# Mutating an antibody Fv against a FeoA-like protein

The target is a ferrous iron transporter FeoA-like domain-containing protein from a marine sediment metagenome.

Target sequence: MTIDQLQSGQQGIITKVNCSDDWIQRLMVLGLVEGARVEYVGAAIGGDPIEIKLFGAPMSIQRKHAGKFFVNEIQN

Starting Fv, numbered sequentially along each chain: VH: QVQLQESGAEVMKPGASVKISCKATGYTLTNEYIEWMKQRPGGGLEYIGEIDTFDGFAYYNEKFKGKATFTADTSSNTAYMQLSSLTSEDSAVYYCARNGEEGVYWGQGTTLTVSS VL: DIELTQSPATLSVTPGDSVSLSCRASQSVDDYLHWYQQKSHEPPRLLIKYASTSISGIPSRFSGSGSGTDFTLSINSVETEDFGMYFCGQDKKSPDTFGGGTKLEIK

Computed backbone of the complex, before any changes:
């Protein structure tokens, strides 16, 4: 599953990143890498952009970019 | 009401450069993505790329690298696309667009005509 | 690049008909497929995002279905204001790409 497929309050650990373009490489420099823990906080009306927490810090990303980061969901 | 207002139509000679503006009204152009599209007469849409208005990071479709350059000026709520070394193949309508809370908003389009 | 093939290229109908427009992707785009309407001399307008998600302000006669490679935009009981061009677009894999369009015209 990908980050954009999580639900509010769910956490995941990034397991795979498609690093085929500069957009994704930029997000990896910001810390969205394999092994990183993310929490899905919520989305704006219409489901985009989404808000996540990375290392406790909130950030907003477009759903199309979040969908390129694969995660394993963490139970509670 | 959220709107994107593009600059007016341009008639340019081959070899020139042009800068198309995309001004946001009804909200502040920060922390979002502005996309740019090209539509030639009778043709479909082509994605040129996009810019993150938070820090100015830009992605370009490989086809348009070296042709298009994006900037954003948050103090004027305006994003820009510069097209360089114009040829007749650059004659098209150019759109800016953004994803927002209620969907995608498009500018009205800027018609560029490049003729000798 | 992911190629999007729209069919038919032109669809001639009478107001009140129900129609379906097809978009096929050259590889899976999951649900990252969006539908746009473009009337003459106007910018495109988003109708459906993420294959089937409704957009506020778009008439309920517009609906989308499909996932992966095969997608359909359905218009139930076409109205005269619906005539124009319809495009699909994908943003699963960079660069974003669009289909060539289907023209919906009055018979």
């Amino acid at each position: 599953m990908t980050i954009d497929q999580l639900q509010s309050g769910q956490q995941g650990i990034i397991t795979k990143v498609n690093c085929s373009d500069d957009w994704i490489q930029r997000l990896m420099v910001l810390g969205l890498v394999e092994g990183a823990r993310v929490e899905y906080v919520g989305a704006a009306i219409g489901g985009d952009p989404i808000e996540i927490k990375l290392f406790g810090a909130p950030m907003s990303i477009q759903r199309k970019h979040a969908g390129k980061f694969f995660v394993n969901e963490i139970q509670n | 009401q959220v709107q994107l207002q593009e600059s007016g139509a341009e008639v340019m000679k081959p070899g020139a450069s042009v800068k198309i503006s995309c001004k946001a009204t009804g909200y502040t152009l920060t922390n979002e993505y502005i996309e740019w599209m090209k539509q030639r007469p009778g043709g479909g849409l082509e994605y040129i790329g996009e810019i993150d208005t938070f820090d100015g990071f830009a992605y370009y479709n490989e086809k348009f690298k070296g042709k298009a350059t994006f900037t954003a000026d948050t103090s004027s709520n305006t994003a820009y696309m510069q097209l360089s070394s114009l040829t007749s193949e650059d004659s098209a309508v150019y759109y800016c667009a953004r994803n927002g809370e209620e969907g995608v908003y498009w500018g009205q389009g800027t018609t560029l005509t490049v003729s000798s | 690049d992911i190629e999007l093939t729209q069919s038919p290229a032109t669809l001639s109908v009478t107001p009140g008909d129900s129609v379906s427009l097809s978009c096929r992707a050259s590889q899976s785009v999951d649900d990252y497929l969006h539908w746009y309407q473009q009337k003459s001399h106007e910018p495109p307008r988003l109708l459906i995002k993420y294959a089937s998600t409704s957009i506020s302000g778009i008439p309920s006669r517009f609906s989308g279905s499909g996932s992966g490679t095969d997608f359909t935009l359905s218009i139930n009981s076409v109205e005269t204001e619906d005539f124009g061009m319809y495009f699909c677009g994908q943003d699963k894999k960079s660069p974003d790409t669009f289909g060539g369009g289907t023209k919906l015209e009055i018979k």

All structures and all changes in binding described here are computed predictions, and none has been checked by experiment.

## Step 1: heavy-chain Y33W

Heavy-chain Y33W, in CDR-H1, has a negative predicted effect. Neither the starting design nor the mutant settles into a reliable binding position, so there are no trustworthy contacts to explain why the larger ring fares worse. The starting design remains the incumbent.

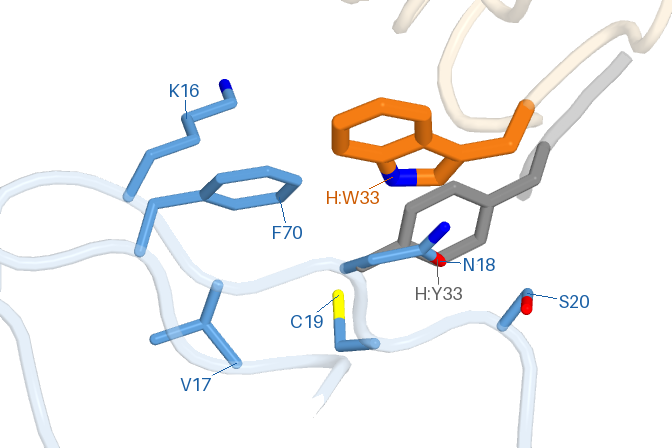
Heavy-chain Y33W near target K16 to S20 and F70, with the old binder overlaid on the new pose, the old side chain gray, the new one orange and target residues blue. Dashes in these pictures mark polar contacts in a single prediction; only those that persist from model to model count as bonds in the text.

## Step 2: light-chain K92F

Light-chain K92F, in CDR-L3, brings a large predicted gain. The complex now has a well-defined arrangement, in which F92 rests against target S20 and K68 and hydrogen-bonds to both through its own backbone. Replacing lysine plausibly removes a positive charge that would sit poorly beside target K68, while supplying a ring that can lie along that residue's hydrocarbon stem. With no dependable earlier structure to compare, this remains an inference. The mutant becomes the incumbent.

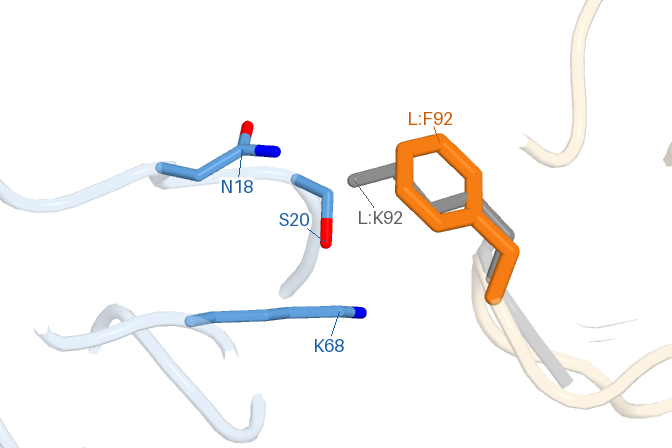
Light-chain K92F with target N18, S20 and K68, the old binder overlaid on the new pose.

## Step 3: light-chain S94D

Light-chain S94D is predicted to weaken binding sharply. In CDR-L3, S94 hydrogen-bonds to target D21 through both its backbone and its hydroxyl. D94 still touches D21 but loses those bonds, and light-chain Y32 loses its bond to the backbone of target K64. The short aspartate probably holds its charge against D21 with no compensating partner. S94 stays.

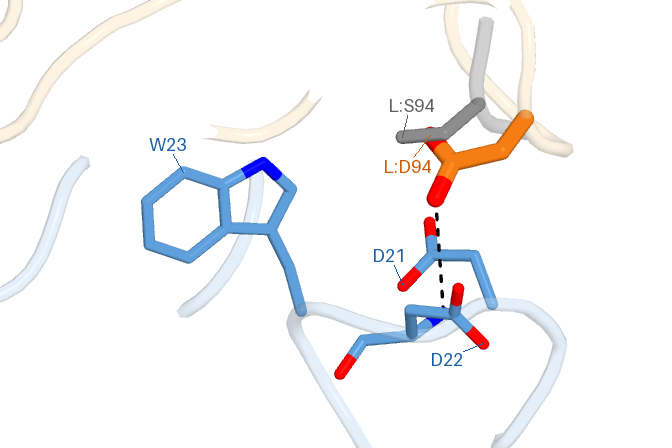
Light-chain S94D beside target D21, D22 and W23.

## Step 4: heavy-chain Y33T

A large predicted loss follows heavy-chain Y33T. In the incumbent, Y33 nestles against target W23, P49 and Q62 and hydrogen-bonds to the backbone of strand residue S60. With threonine, the Fv no longer docks convincingly. Threonine has a hydroxyl too, but presumably lacks the reach and flat surface to do the same job. The mutation is dropped.

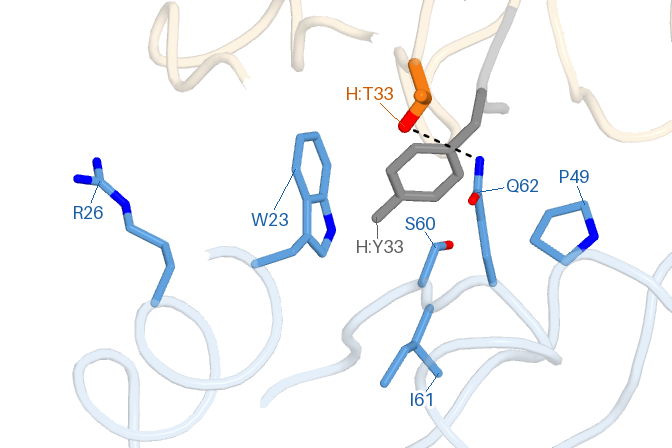
Heavy-chain Y33T with target W23, R26, P49 and S60 to Q62.

## Step 5: heavy-chain Y59N

Heavy-chain Y59N leaves predicted binding essentially unchanged. This CDR-H2 residue touches target W23 as either tyrosine or asparagine, suggesting that the contact does not need a ring. Elsewhere, light-chain S94 loses its side-chain hydrogen bond to target D21 at no evident cost. The incumbent stands.

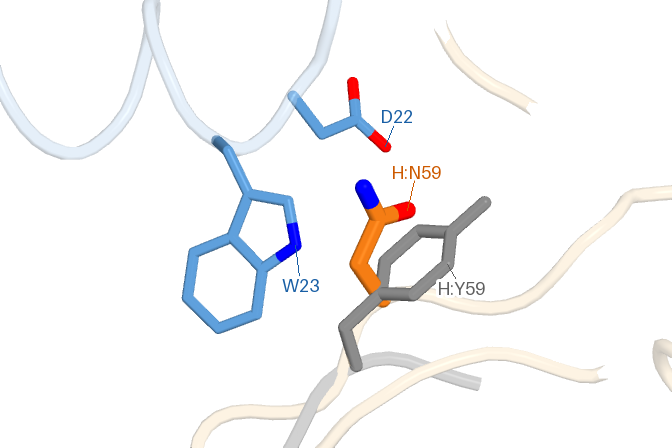
Heavy-chain Y59N next to target D22 and W23.

## Step 6: light-chain K93R

For light-chain K93R, the predicted effect is neutral. K93, in CDR-L3, only grazes target S20, D21 and K68, and arginine makes no lasting contact. The exchange preserves the charge at a position that appears to contribute little, and it is not carried forward.

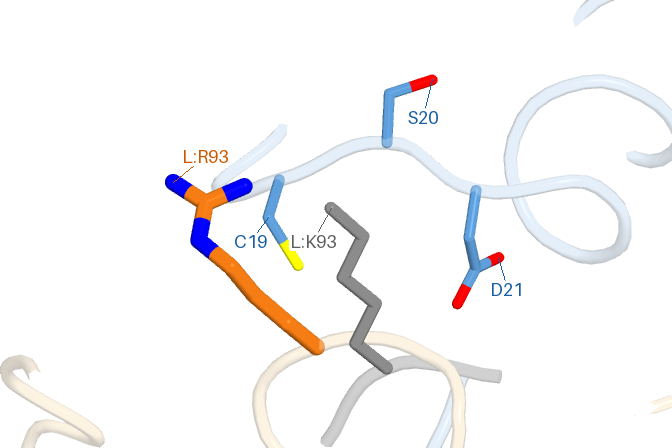
Light-chain K93R near target C19, S20 and D21.

## Step 7: light-chain D91G

The predicted effect of light-chain D91G is strongly negative. D91 lies against target K64, whereas glycine has no stable contact with the target. Light-chain Y32 also loses its hydrogen bond to the K64 backbone, and heavy-chain Y105 parts from target G46. Removing an acid beside a lysine may cost electrostatic attraction, and glycine may also loosen CDR-L3. D91 is retained.

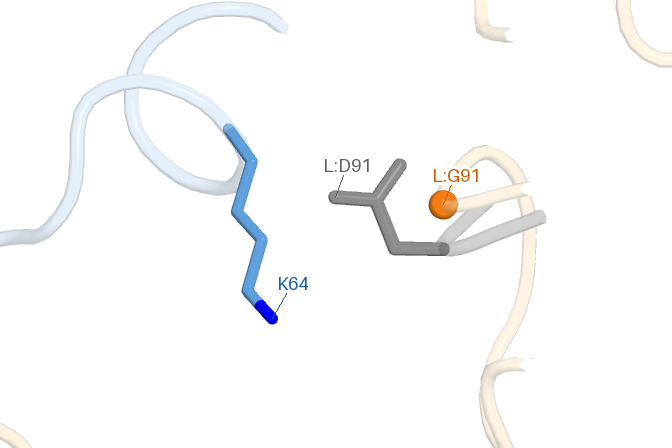
Light-chain D91G and target K64.

## Step 8: light-chain S94E

Light-chain S94E is predicted to strengthen binding. Like serine, E94 bonds to target D21 through its backbone, but it also contacts D22 and hydrogen-bonds to the backbone of helix residues D22 and W23. Its charge does lie close to both target aspartates. However, glutamate is one methylene longer than the aspartate of step 3, which apparently lets it reach backbone NH groups that offset the repulsion.

Elsewhere, heavy-chain D52 gains contact with target W23 and heavy-chain R98 with I45, while light-chain Y32 leaves target K64 and heavy-chain Y105 leaves G46. The new incumbent carries light-chain K92F/S94E.

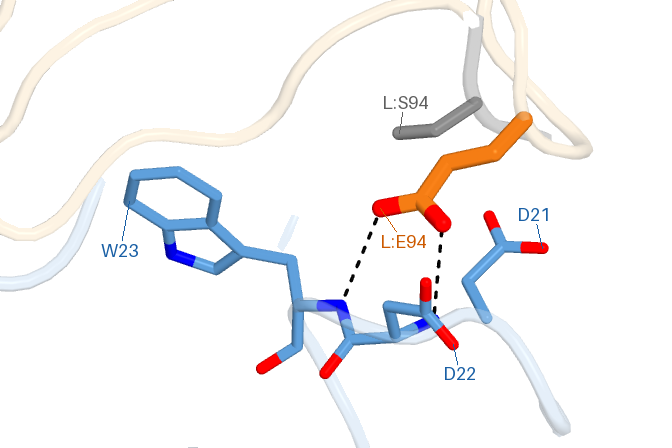
Light-chain S94E beside target D21, D22 and W23.

## Step 9: heavy-chain F57I

Heavy-chain F57I gives a predicted loss. The CDR-H2 phenylalanine lies against W23 and R26 on the target helix, and isoleucine holds neither. Heavy-chain D52 also loses W23, and heavy-chain Y33 loses target S60 and I61. New contacts from light-chain Y32 to target K64 and light-chain E94 to W23 do not make up for this. Hydrophobicity alone seems insufficient here, and F57 stays.

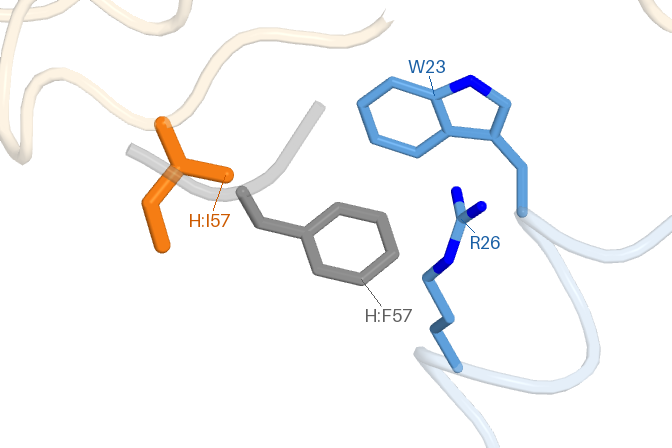
Heavy-chain F57I with target W23 and R26.

## Step 10: heavy-chain E101K

Heavy-chain E101K makes no appreciable difference to predicted binding. In CDR-H3, E101 forms a salt bridge with target R63, which lysine turns into a close pairing of like charges. Both residues, though, keep a backbone-to-backbone hydrogen bond with target G46 and contacts with G47 and R63. These charge-independent interactions may matter more than the salt bridge. A new bond from the light-chain D91 backbone to target K68 might also compensate. The incumbent is unchanged.

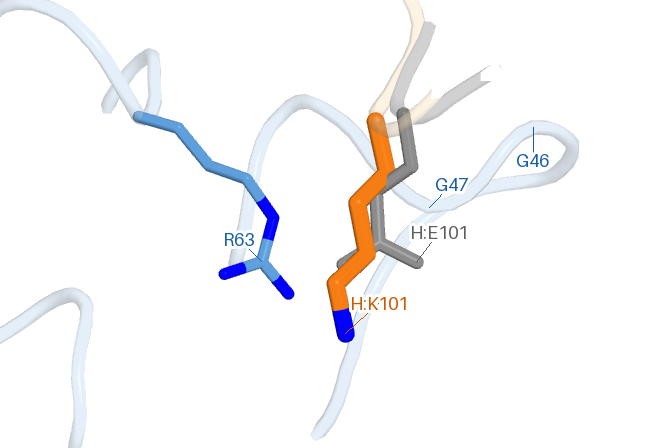
Heavy-chain E101K with target G46, G47 and R63.

## Step 11: heavy-chain F57E

With heavy-chain F57E, the predicted effect is negative. Glutamate could in principle pair with target R26, but it makes no persistent contact with R26 or W23, both of which phenylalanine touches. Heavy-chain N31 and Y33 also lose interactions with target S60, and heavy-chain E50 comes away from W23. As with isoleucine, losing touch with the helix at this position is a plausible cause. The mutation is set aside.

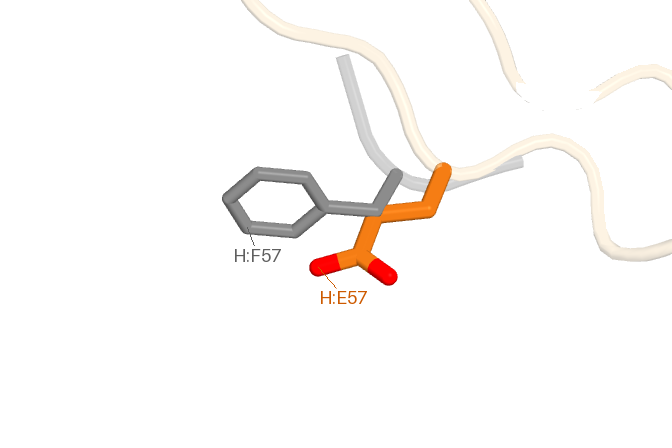
Heavy-chain F57E, with the old binder overlaid on the new pose and no target residue near enough to draw.

## Step 12: heavy-chain D55W

Heavy-chain D55W is predicted to weaken binding. D55, in CDR-H2, forms a salt bridge with target R26. Tryptophan gives that up to contact target L30 and M59 and hydrogen-bond to the S60 backbone, and neighbouring heavy-chain F54 and F57 also gain contacts around this patch. Meanwhile, heavy-chain V2 and Y27 lose target I45, and heavy-chain Y33 loses contact with S60. The added hydrophobic surface apparently does not repay the lost salt bridge and the disturbance elsewhere. D55 remains.

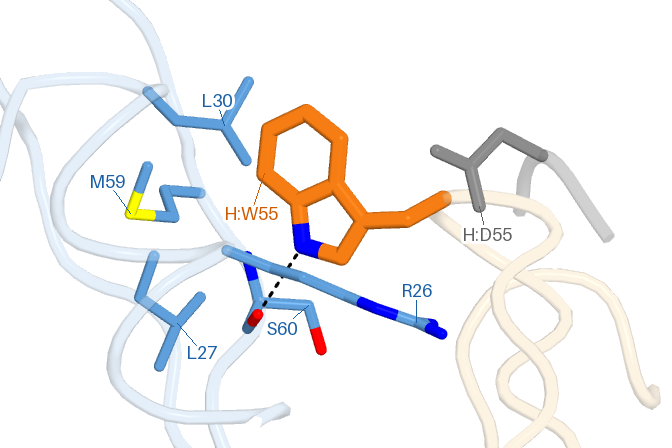
Heavy-chain D55W among target R26, L27, L30, M59 and S60.

## Step 13: heavy-chain Y33L

Heavy-chain Y33L produces a large predicted loss. Tyrosine spans target W23, P49, S60, I61 and Q62, whereas leucine keeps only W23 and Q62 and cannot make the hydrogen bond to the S60 backbone. The Fv shifts on the target, gaining a salt bridge from light-chain D31 to target R63 but pulling heavy-chain V2 and Y27 off I45. Together with the threonine result, this suggests that Y33 positions the binder through its ring and hydroxyl. Tyrosine is kept.

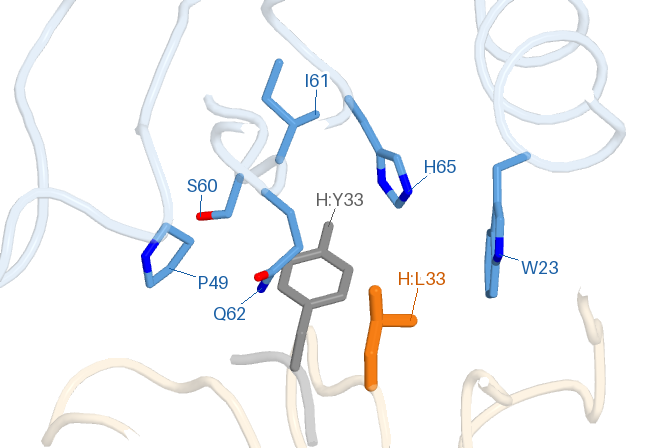
Heavy-chain Y33L with target W23, P49, S60 to Q62 and H65.

## Step 14: heavy-chain N99E

The prediction for heavy-chain N99E is a loss. N99, in CDR-H3, hydrogen-bonds to target Q62, while glutamate only brushes Q62 and D48. The likely cost is a lost bond combined with a new negative charge near target D48. The incumbent keeps its neutral amide.

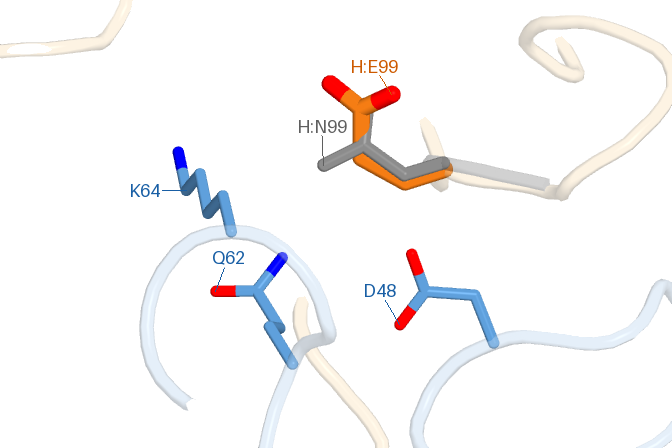
Heavy-chain N99E near target D48, Q62 and K64.

## Step 15: heavy-chain E50W

Heavy-chain E50W has a strongly negative predicted effect. E50, in CDR-H2, touches target W23, hydrogen-bonds to Q62 and forms a salt bridge with K64. The tryptophan variant has no credible binding arrangement. A bulky, uncharged ring cannot pair with the lysine and may also crowd this polar site, although the two effects cannot be separated here. E50 stays.

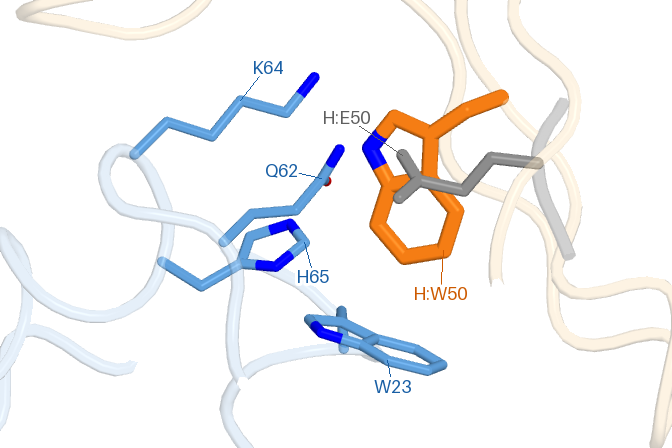
Heavy-chain E50W with target W23, Q62, K64 and H65.

## Step 16: heavy-chain G100F

Predicted binding holds level with heavy-chain G100F. The CDR-H3 glycine skims target G46 and D48, and phenylalanine settles against G46. Heavy-chain E50 gains a hydrogen bond to target H65, but other contacts with target I61, K64 and K68 lapse. There seems to be room for a ring but no net benefit, so the incumbent stands.

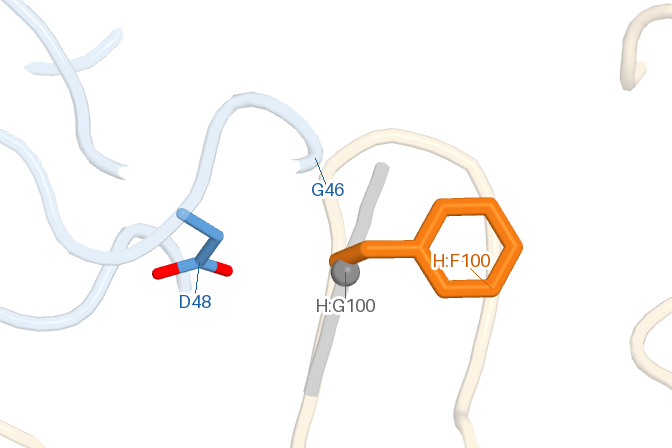
Heavy-chain G100F beside target G46 and D48.

## Step 17: heavy-chain Y27F

Heavy-chain Y27F yields a predicted gain. This CDR-H1 residue lies against target I45 both before and after, so the contacts do not explain the improvement. Removing the hydroxyl may simply suit a nonpolar neighbour better. The mutation joins light-chain K92F/S94E in the incumbent.

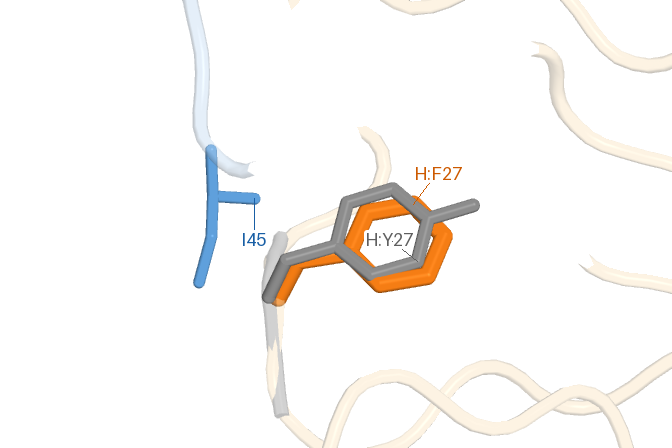
Heavy-chain Y27F against target I45.

## Step 18: heavy-chain F57S

The predicted effect of heavy-chain F57S is negligible. Serine loses phenylalanine's contact with target W23 but keeps the one with R26. Isoleucine and glutamate lost both, so staying in touch with R26 may count for more than having a ring, though those variants were made before heavy-chain Y27F. The incumbent keeps F57.

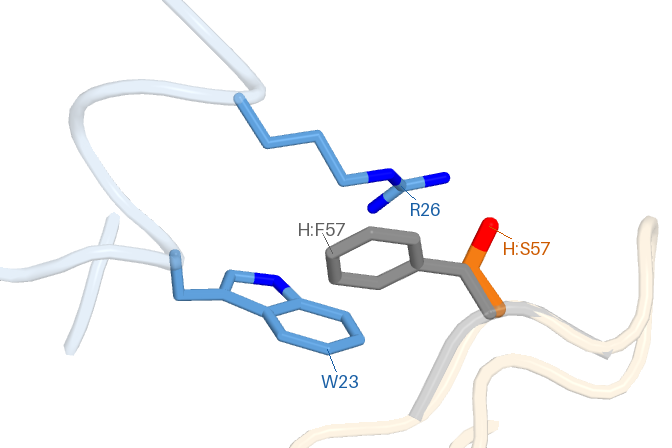
Heavy-chain F57S with target W23 and R26.

## The resulting design

The best design combines heavy-chain Y27F with light-chain K92F/S94E. It shows a large predicted gain over the start and has a confidently modelled interface.

Final Fv: VH: QVQLQESGAEVMKPGASVKISCKATGFTLTNEYIEWMKQRPGGGLEYIGEIDTFDGFAYYNEKFKGKATFTADTSSNTAYMQLSSLTSEDSAVYYCARNGEEGVYWGQGTTLTVSS VL: DIELTQSPATLSVTPGDSVSLSCRASQSVDDYLHWYQQKSHEPPRLLIKYASTSISGIPSRFSGSGSGTDFTLSINSVETEDFGMYFCGQDFKEPDTFGGGTKLEIK

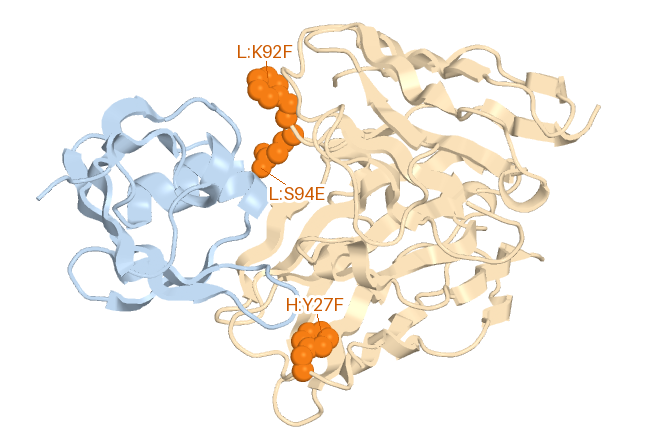
The whole final complex, with the target pale blue, the binder pale orange and side chains that differ from the start shown as orange spheres.

## What this target wants from a binder

The predictions favor tyrosine at heavy-chain 33, where its ring meets target W23, P49 and S60 to Q62 and its hydroxyl reaches the S60 backbone. They also favor acids facing the target's basic helix residues: heavy-chain E50 and light-chain D91 at K64, and heavy-chain D55 at R26. Heavy-chain E35 and light-chain D96 also pair with K64, and heavy-chain D52 with R26, but these were not varied.

In the light chain, the models prefer phenylalanine at 92 beside target K68, and a glutamate at 94 long enough to reach the backbone of target D22 and W23. In the heavy chain, they prefer phenylalanine at 27 against target I45, asparagine at 99 near Q62, and a residue at 57 that stays in contact with R26. Heavy-chain 59, 100 and 101 and light-chain 93 tolerate the substitution tried at each.

The changes predicted to be unfavorable, and so best avoided, are smaller side chains at heavy-chain 33, tryptophan in place of the acids at heavy-chain 50 and 55, isoleucine or glutamate at heavy-chain 57, and glycine at light-chain 91. The same goes for an acid placed near a target aspartate with no hydrogen bond to compensate, as with light-chain D94 and heavy-chain E99.